Target, a putative gamma-glutamylcyclotransferase from leotiomyceta: MSHTAFFYGTLMAPPVLHRVIWGSPTPPTPTHASLLHIRPAILHAHQRRKVKGADYPGVVPVSCSEASVRGTLVQGLTDGDLWRLDVFEGKEYVRSKVRVRVLRPSQKIQGEGRKEGEGMGDVTQKEEDNVEGEEVEAETYIWVAGEHRLEGDEWDFTEFVREKMGRWVGGVELEDVDNAVAAAQGDPTGGRGANGDITRQLNQESRASREILESAV

Starting design, a 65-residue minibinder: SFNGNPAERARYRATFRRAAEVLLEELDDPEDRAQLRDIRRRLDDEDVDLEEIDAELAAHFELLQ

Structure prediction before any mutation:
Amino acid sequence: MSHTAFFYGTLMAPPVLHRVIWGSPTPPTPTHASLLHIRPAILHAHQRRKVKGADYPGVVPVSCSEASVRGTLVQGLTDGDLWRLDVFEGKEYVRSKVRVRVLRPSQKIQGEGRKEGEGMGDVTQKEEDNVEGEEVEAETYIWVAGEHRLEGDEWDFTEFVREKMGRWVGGVELEDVDNAVAAAQGDPTGGRGANGDITRQLNQESRASREILESAV
Amino acid sequence: SFNGNPAERARYRATFRRAAEVLLEELDDPEDRAQLRDIRRRLDDEDVDLEEIDAELAAHFELLQ
Repeated sequence: MSHTAFFYGTLMAPPVLHRVIWGSPTPPTPTHASLLHIRPAILHAHQRRKVKGADYPGVVPVSCSEASVRGTLVQGLTDGDLWRLDVFEGKEYVRSKVRVRVLRPSQKIQGEGRKEGEGMGDVTQKEEDNVEGEEVEAETYIWVAGEHRLEGDEWDFTEFVREKMGRWVGGVELEDVDNAVAAAQGDPTGGRGANGDITRQLNQESRASREILESAV
Repeated sequence: SFNGNPAERARYRATFRRAAEVLLEELDDPEDRAQLRDIRRRLDDEDVDLEEIDAELAAHFELLQ
């Protein structure tokens, strides 16, 4: 089954996304690269805010329809990809369905030599440089770990890419995913803490659920 | 490039099966469609040649450009 997700934080960076869903910052094969379709998109009636003491943001719904979050819409995700994403996002977020609008460059921007779907999506452009297109249902990760942990300030994706992404691709922020995958591969009966819980859940769940987990690892 | 690890091979087979399904939704040529159905069948074999499948899928994605 194919899934569609909207990312508004560190996963907007393709090396981070690839590292989470495939274990490699680059596509492992040309088919992997061709399967994902990444487009810029906008989510209305939501606000993105920095998480206190962290490199990543959270998004919460707000009543103001004028508030919006610019991010990436990713199509072609597998059930295993979603499992890895859920592990990566952890308990601070819940995966929820939302409706987003695809963004197209205005005529003024299209002449700058970039094709649709390049790299990080087009999240660095100013809002007036894009026009809203089709509406797409997607899954996104809504912050649920308390608004007291969020700052009032918007999160800066360009700063993240420039100053912090290298540590994320190779660093500790992905250990939970790596540990969960290793545990599922090496200890099907359980073992250590949270990682053992995934393996026990696999053994206890329906056939369809087990197939999803096995495809993820 | 391809890992002999059974779990990683299973993950690649799942991804390649999804790719074949995407291509079947987009391509109309009976010959192309027959080749994609054959790819899905071959992916049921745990020992399938994943490099061969990848090359065939990539070639079919070029038809969509």

The site centres on the target's loop residues P28 and T29 and the helical stretch from P30 to L35, with T78 and the chain's far end nearby. The binder approaches mainly with helices 1 and 3. All structures and binding changes here are computed predictions, not measurements.

Each round makes replacements in the baseline, the best binder so far, and only improvements carry forward.

## Round 1

Problem: Is A7→N + R11→N an upgrade?

Solution: No, a predicted downgrade. In helix 1, A7 rests against target Q185 and V217, while R11 hydrogen-bonds to target W22's backbone, close to the like-charged R84. The asparagines only graze target Q185 and R84, and the binder shifts. The lost contacts may outweigh any relief from repulsion.

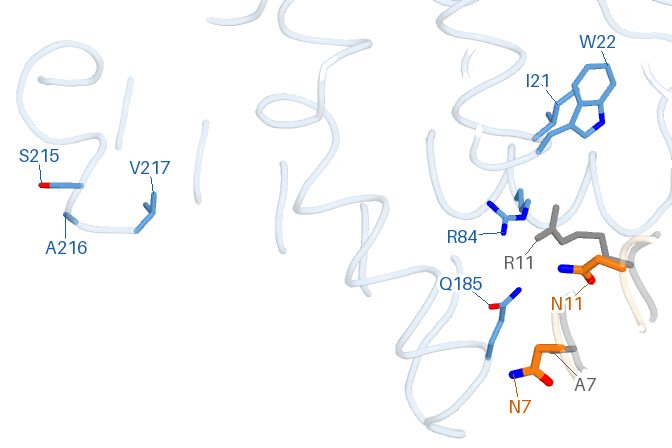
A7→N + R11→N, old side chains gray and new orange, with target residues including W22, R84 and Q185 in blue. Dashes in these pictures mark polar contacts in a single prediction; the description keeps to bonds found in a majority of the models.

## Round 2

Problem: Is Y12→V + D54→I likely to hurt the interaction?

Solution: Yes, it is predicted to hurt badly. Y12 in helix 1 lies against target P28 and H32, and D54 in helix 3 hydrogen-bonds to target T29 and T31. The variant cannot be placed reliably. Losing either the ring or the side-chain hydrogen bonds could be responsible.

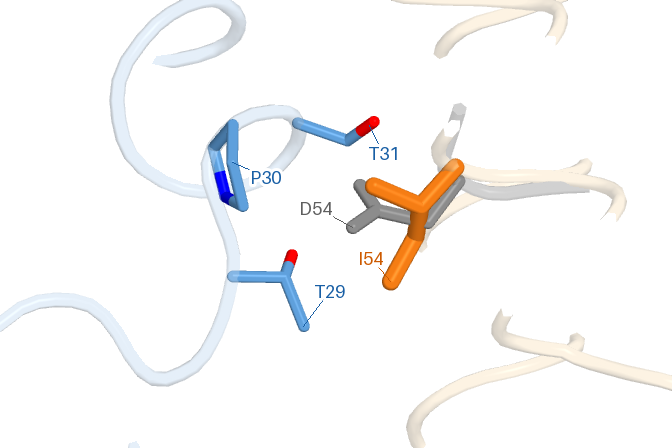
D54→I overlaid on the earlier pose, beside target T29, P30 and T31.

## Round 3

Problem: Does R11→D + F16→D improve affinity?

Solution: No, predicted affinity drops sharply. R11's bond to target W22 and the contacts of F16, also in helix 1, with target T29 and T31 give way to an uncertain pose. Burying a charge where the ring sat is plausibly costly, though neither replacement is tested alone.

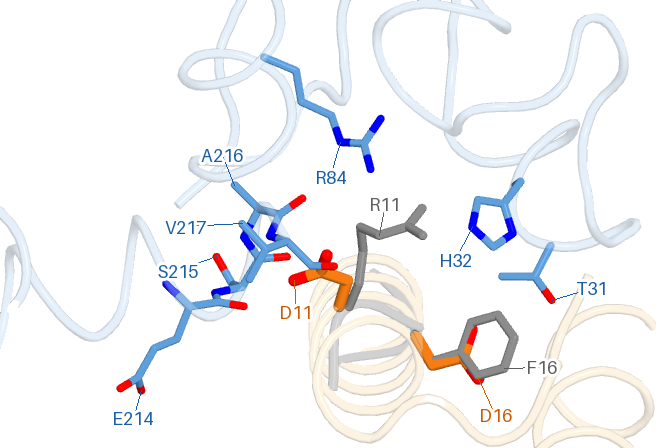
R11→D + F16→D overlaid on the earlier pose, with target T31, H32 and R84.

## Round 4

Problem: Does F2→L + D54→S make this a better binder?

Solution: No, a worse one by prediction. Leucine keeps loop residue F2's contact with target T29, but serine lacks D54's hydrogen bonds to target T29 and T31. Binder L57 also leaves T31, while binder A19 gains target L35. The missing bonds are the likelier cause.

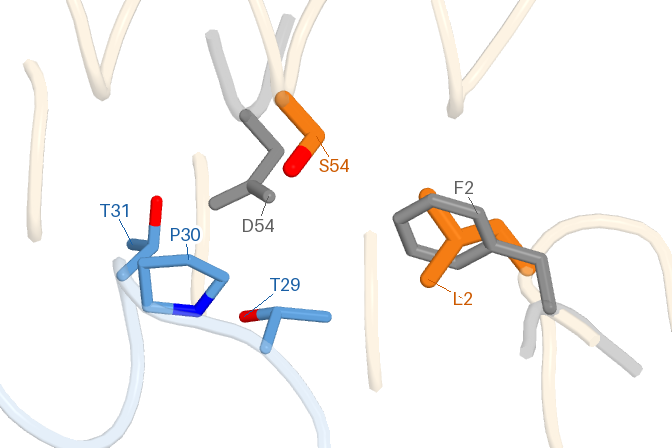
F2→L + D54→S beside target T29, P30 and T31.

## Round 5

Problem: In which direction does A58→L shift affinity?

Solution: Downward; predicted affinity drops. A58 in helix 3 only brushes target P30 and T31. Leucine presses against P30, but D54's bond to target T29 goes, and binder R18 trades target L35 for T78. The added bulk may unsettle these contacts.

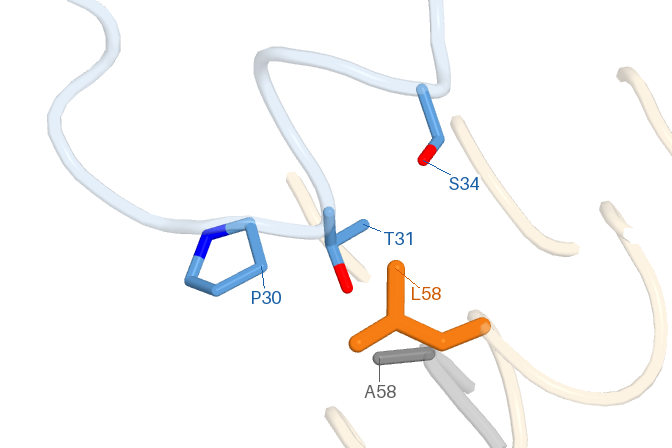
A58→L beside target P30, T31 and S34.

## Round 6

Problem: Is A58→V an upgrade?

Solution: No, a large predicted downgrade. Alanine's light touch on target P30 and T31 gives way to an unreliable pose. Branched valine may fit poorly in this version of the binder, though no contacts confirm it.

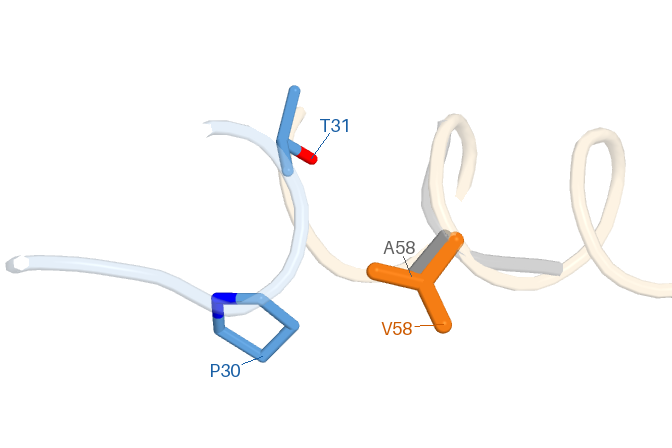
A58→V overlaid on the earlier pose, beside target P30 and T31.

## Round 7

Problem: Is L57→N + F61→H likely to hurt the interaction?

Solution: Yes, severe harm is expected. In helix 3, L57 covers target T31 and F61 meets target S34. The variant finds no dependable placement, suggesting that one or both positions favor hydrophobic side chains over polar ones.

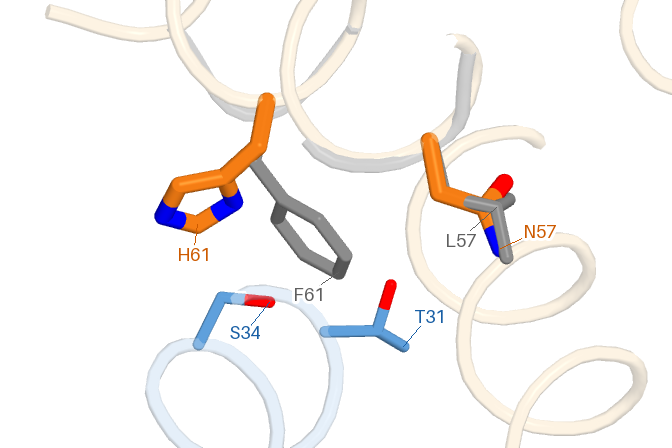
L57→N + F61→H beside target T31 and S34.

## Round 8

Problem: Does A14→H improve affinity?

Solution: No, predicted affinity is about steady. A14 in helix 1 has no consistent partner. Histidine reaches target S215, but binder R18 loses target L35, perhaps an even trade. The starting design remains the baseline.

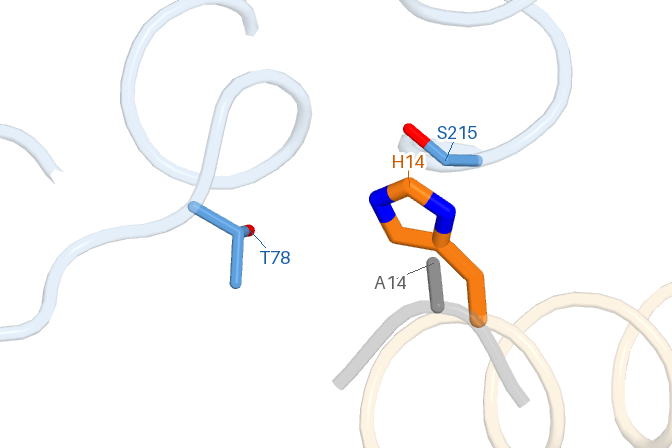
A14→H with target T78 and S215.

## Round 9

Problem: Does R11→I + A58→V make this a better binder?

Solution: Yes, it is predicted to. Isoleucine gives up R11's bond to target W22 and its charge conflict with target R84, making no lasting contact. Valine turns A58's light touch into packing against target P30. The binder shifts: its A19 gains target L35, its R18 leaves target S2, and its D54 loses the bond to target T29.

Since A58→V alone fares badly, R11→I appears to permit a pose that suits valine. Charge relief may contribute, but the R11→N and R11→D pairs also remove the positive charge and still lose. Both replacements enter the baseline.

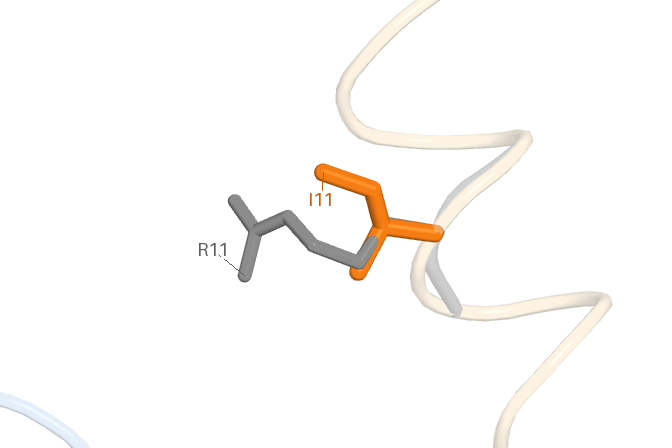
R11→I, with the old binder overlaid on the new pose.

## Round 10

Problem: In which direction does E52→A shift affinity?

Solution: Downward; predicted affinity falls steeply. Neither side chain at this helix 3 position consistently touches the target, and binder D54 even gains a backbone hydrogen bond to target T31. The contacts do not explain the loss.

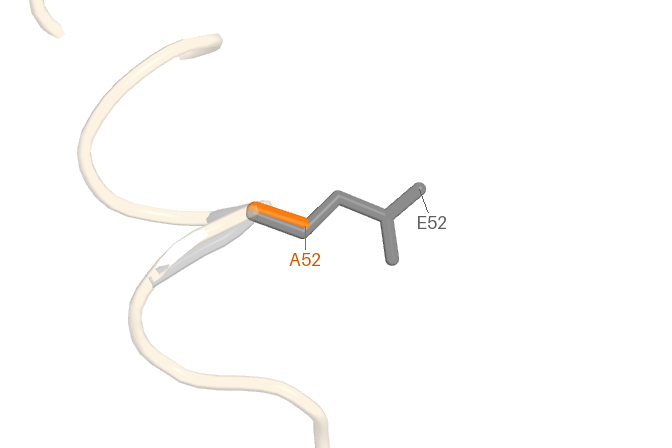
E52→A, with the old binder overlaid on the new pose.

## Round 11

Problem: Is T15→I an upgrade?

Solution: No, a major predicted downgrade. Both residues sit against target H32 from helix 1, but the pose moves. Isoleucine is larger and lacks a hydroxyl, so it may suit the space beside this polar ring less well.

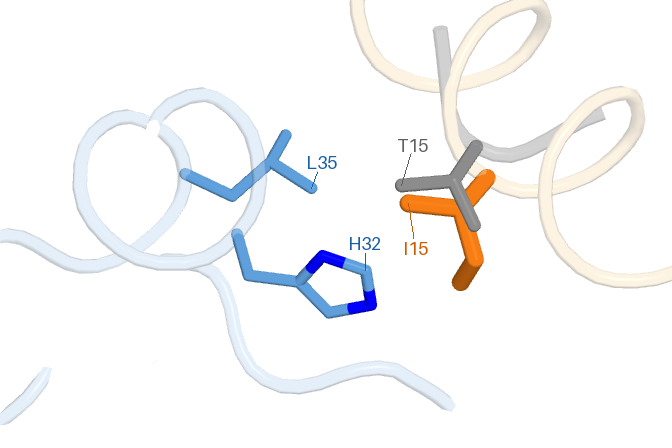
T15→I beside target H32 and L35.

## Round 12

Problem: Is Y12→Q + L57→M likely to hurt the interaction?

Solution: Yes, the modelled interaction suffers greatly. In the baseline, Y12 lies against target T29 and H32, and L57 against target T31. The variant has no trustworthy pose. Flexible replacements may cover this surface poorly, but their effects cannot be separated.

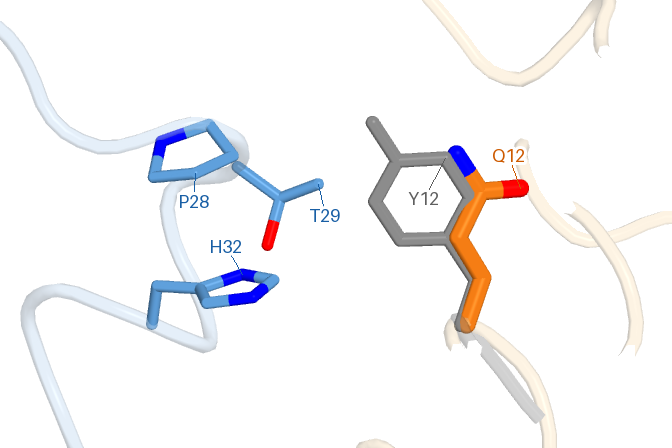
Y12→Q overlaid on the earlier pose, beside target P28, T29 and H32.

## Round 13

Problem: Does F2→I improve affinity?

Solution: Yes, predicted affinity improves. This loop position touches target T29 before and after, so the contacts offer no clear reason. A compact, branched side chain may fit better; the earlier leucine is no fair comparison because it comes with D54→S. I2 joins the baseline.

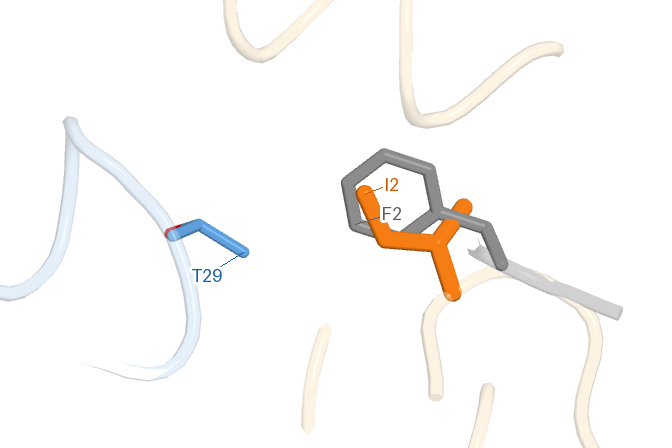
F2→I beside target T29, with the old binder overlaid on the new pose.

## Round 14

Problem: Does F61→W make this a better binder?

Solution: No, a far worse one is predicted. F61 rests on target S34, whereas the tryptophan variant cannot be positioned with confidence. Its double ring may be too large, so being aromatic seems insufficient here.

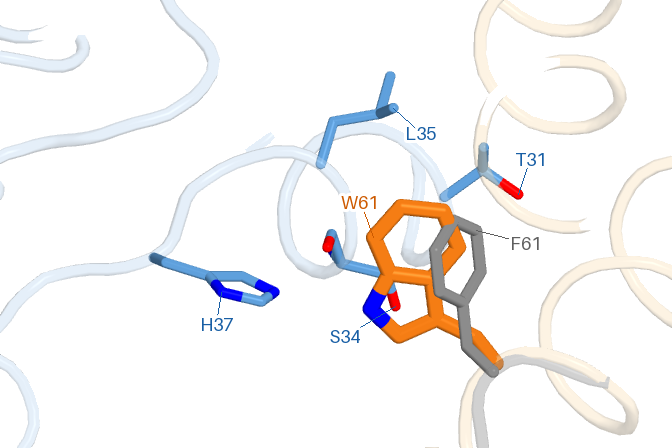
F61→W overlaid on the earlier pose, with target T31, S34, L35 and H37.

## Round 15

Problem: In which direction does A14→G shift affinity?

Solution: Downward; computed affinity drops a long way. A14 now touches target E214. Glycine loses that contact and the pose shifts, although binder V22 gains target L35. Removing the methyl group may also loosen helix 1.

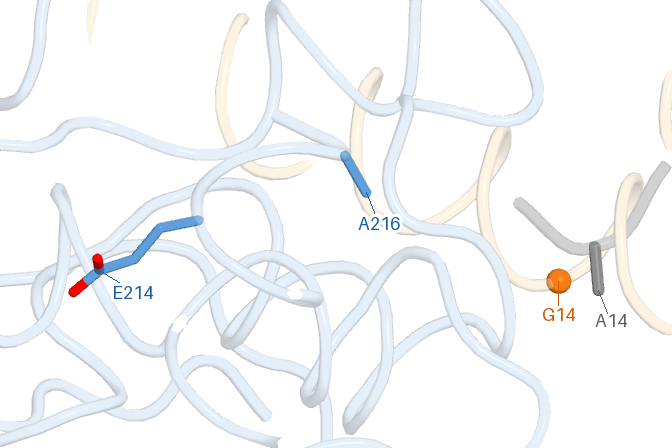
A14→G with target E214 and A216.

## Round 16

Problem: Is D54→E an upgrade?

Solution: No, a severe predicted downgrade. D54 hydrogen-bonds to target T31 through both side chain and backbone, while the variant lacks a reliable pose. Glutamate keeps the charge but adds a carbon, suggesting that precise reach matters.

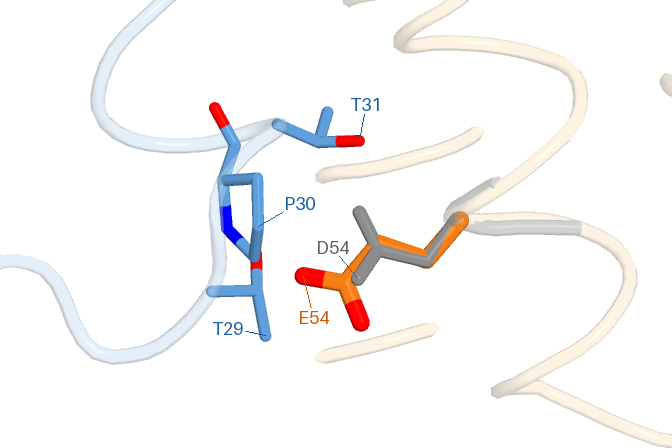
D54→E overlaid on the earlier pose, beside target T29, P30 and T31.

## Round 17

Problem: Is A7→T likely to hurt the interaction?

Solution: No, the predicted interaction stays about the same. A7 now has no regular partner, and threonine merely skims target P188, while binder I2 loses target T29. Position 7 seems peripheral in this pose, and the baseline keeps alanine.

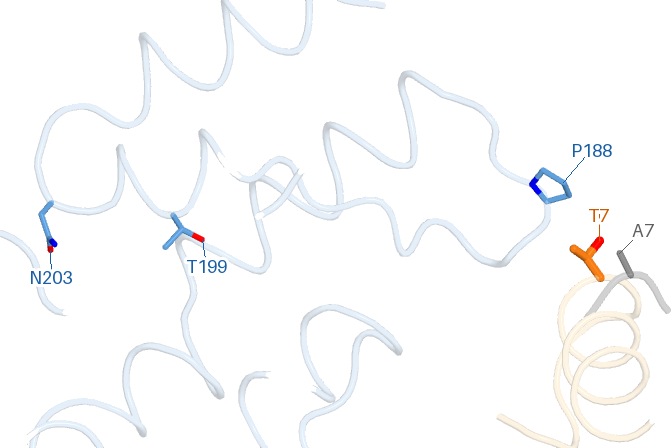
A7→T with target P188, T199 and N203.

## What the target wants

The best design carries F2→I + R11→I + A58→V and is predicted to bind far better than the start, with a confidently modelled interface.

Final design: SINGNPAERAIYRATFRRAAEVLLEELDDPEDRAQLRDIRRRLDDEDVDLEEIDAELVAHFELLQ

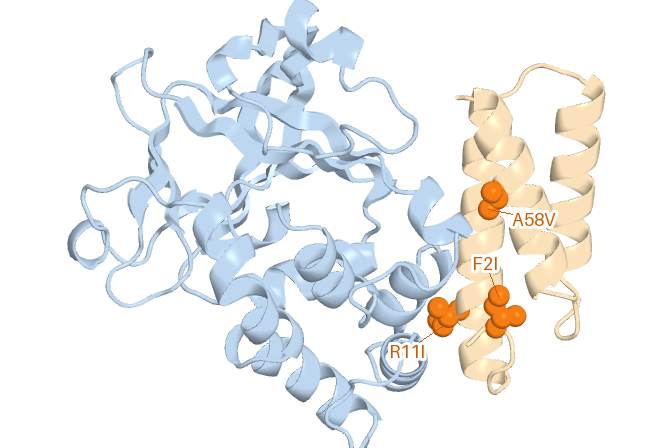
The final complex, target pale blue and binder pale orange, with side chains that differ from the start as orange spheres.

The predictions favor a binder that anchors on target T31 through the short, hydrogen-bonding D54 and surrounds it with close packing. Aromatic Y12 and F16 together cover target T29, T31 and H32, and F61 meets target S34. Aliphatic I2, V58 and L57 meet target T29, P30 and T31 respectively, with V58 favored only alongside I11. Along helix 1, small A14 and T15 fit against target E214 and H32, R18 reaches target L35 and T78, and A19 also touches L35.

The predictions disfavor changing D54's length or chemistry, enlarging T15 or F61, putting glycine at binder position 14, and making the large hydrophobic contacts polar. They also favor keeping binder E52, a reminder that a residue without a steady target contact is not necessarily free to change.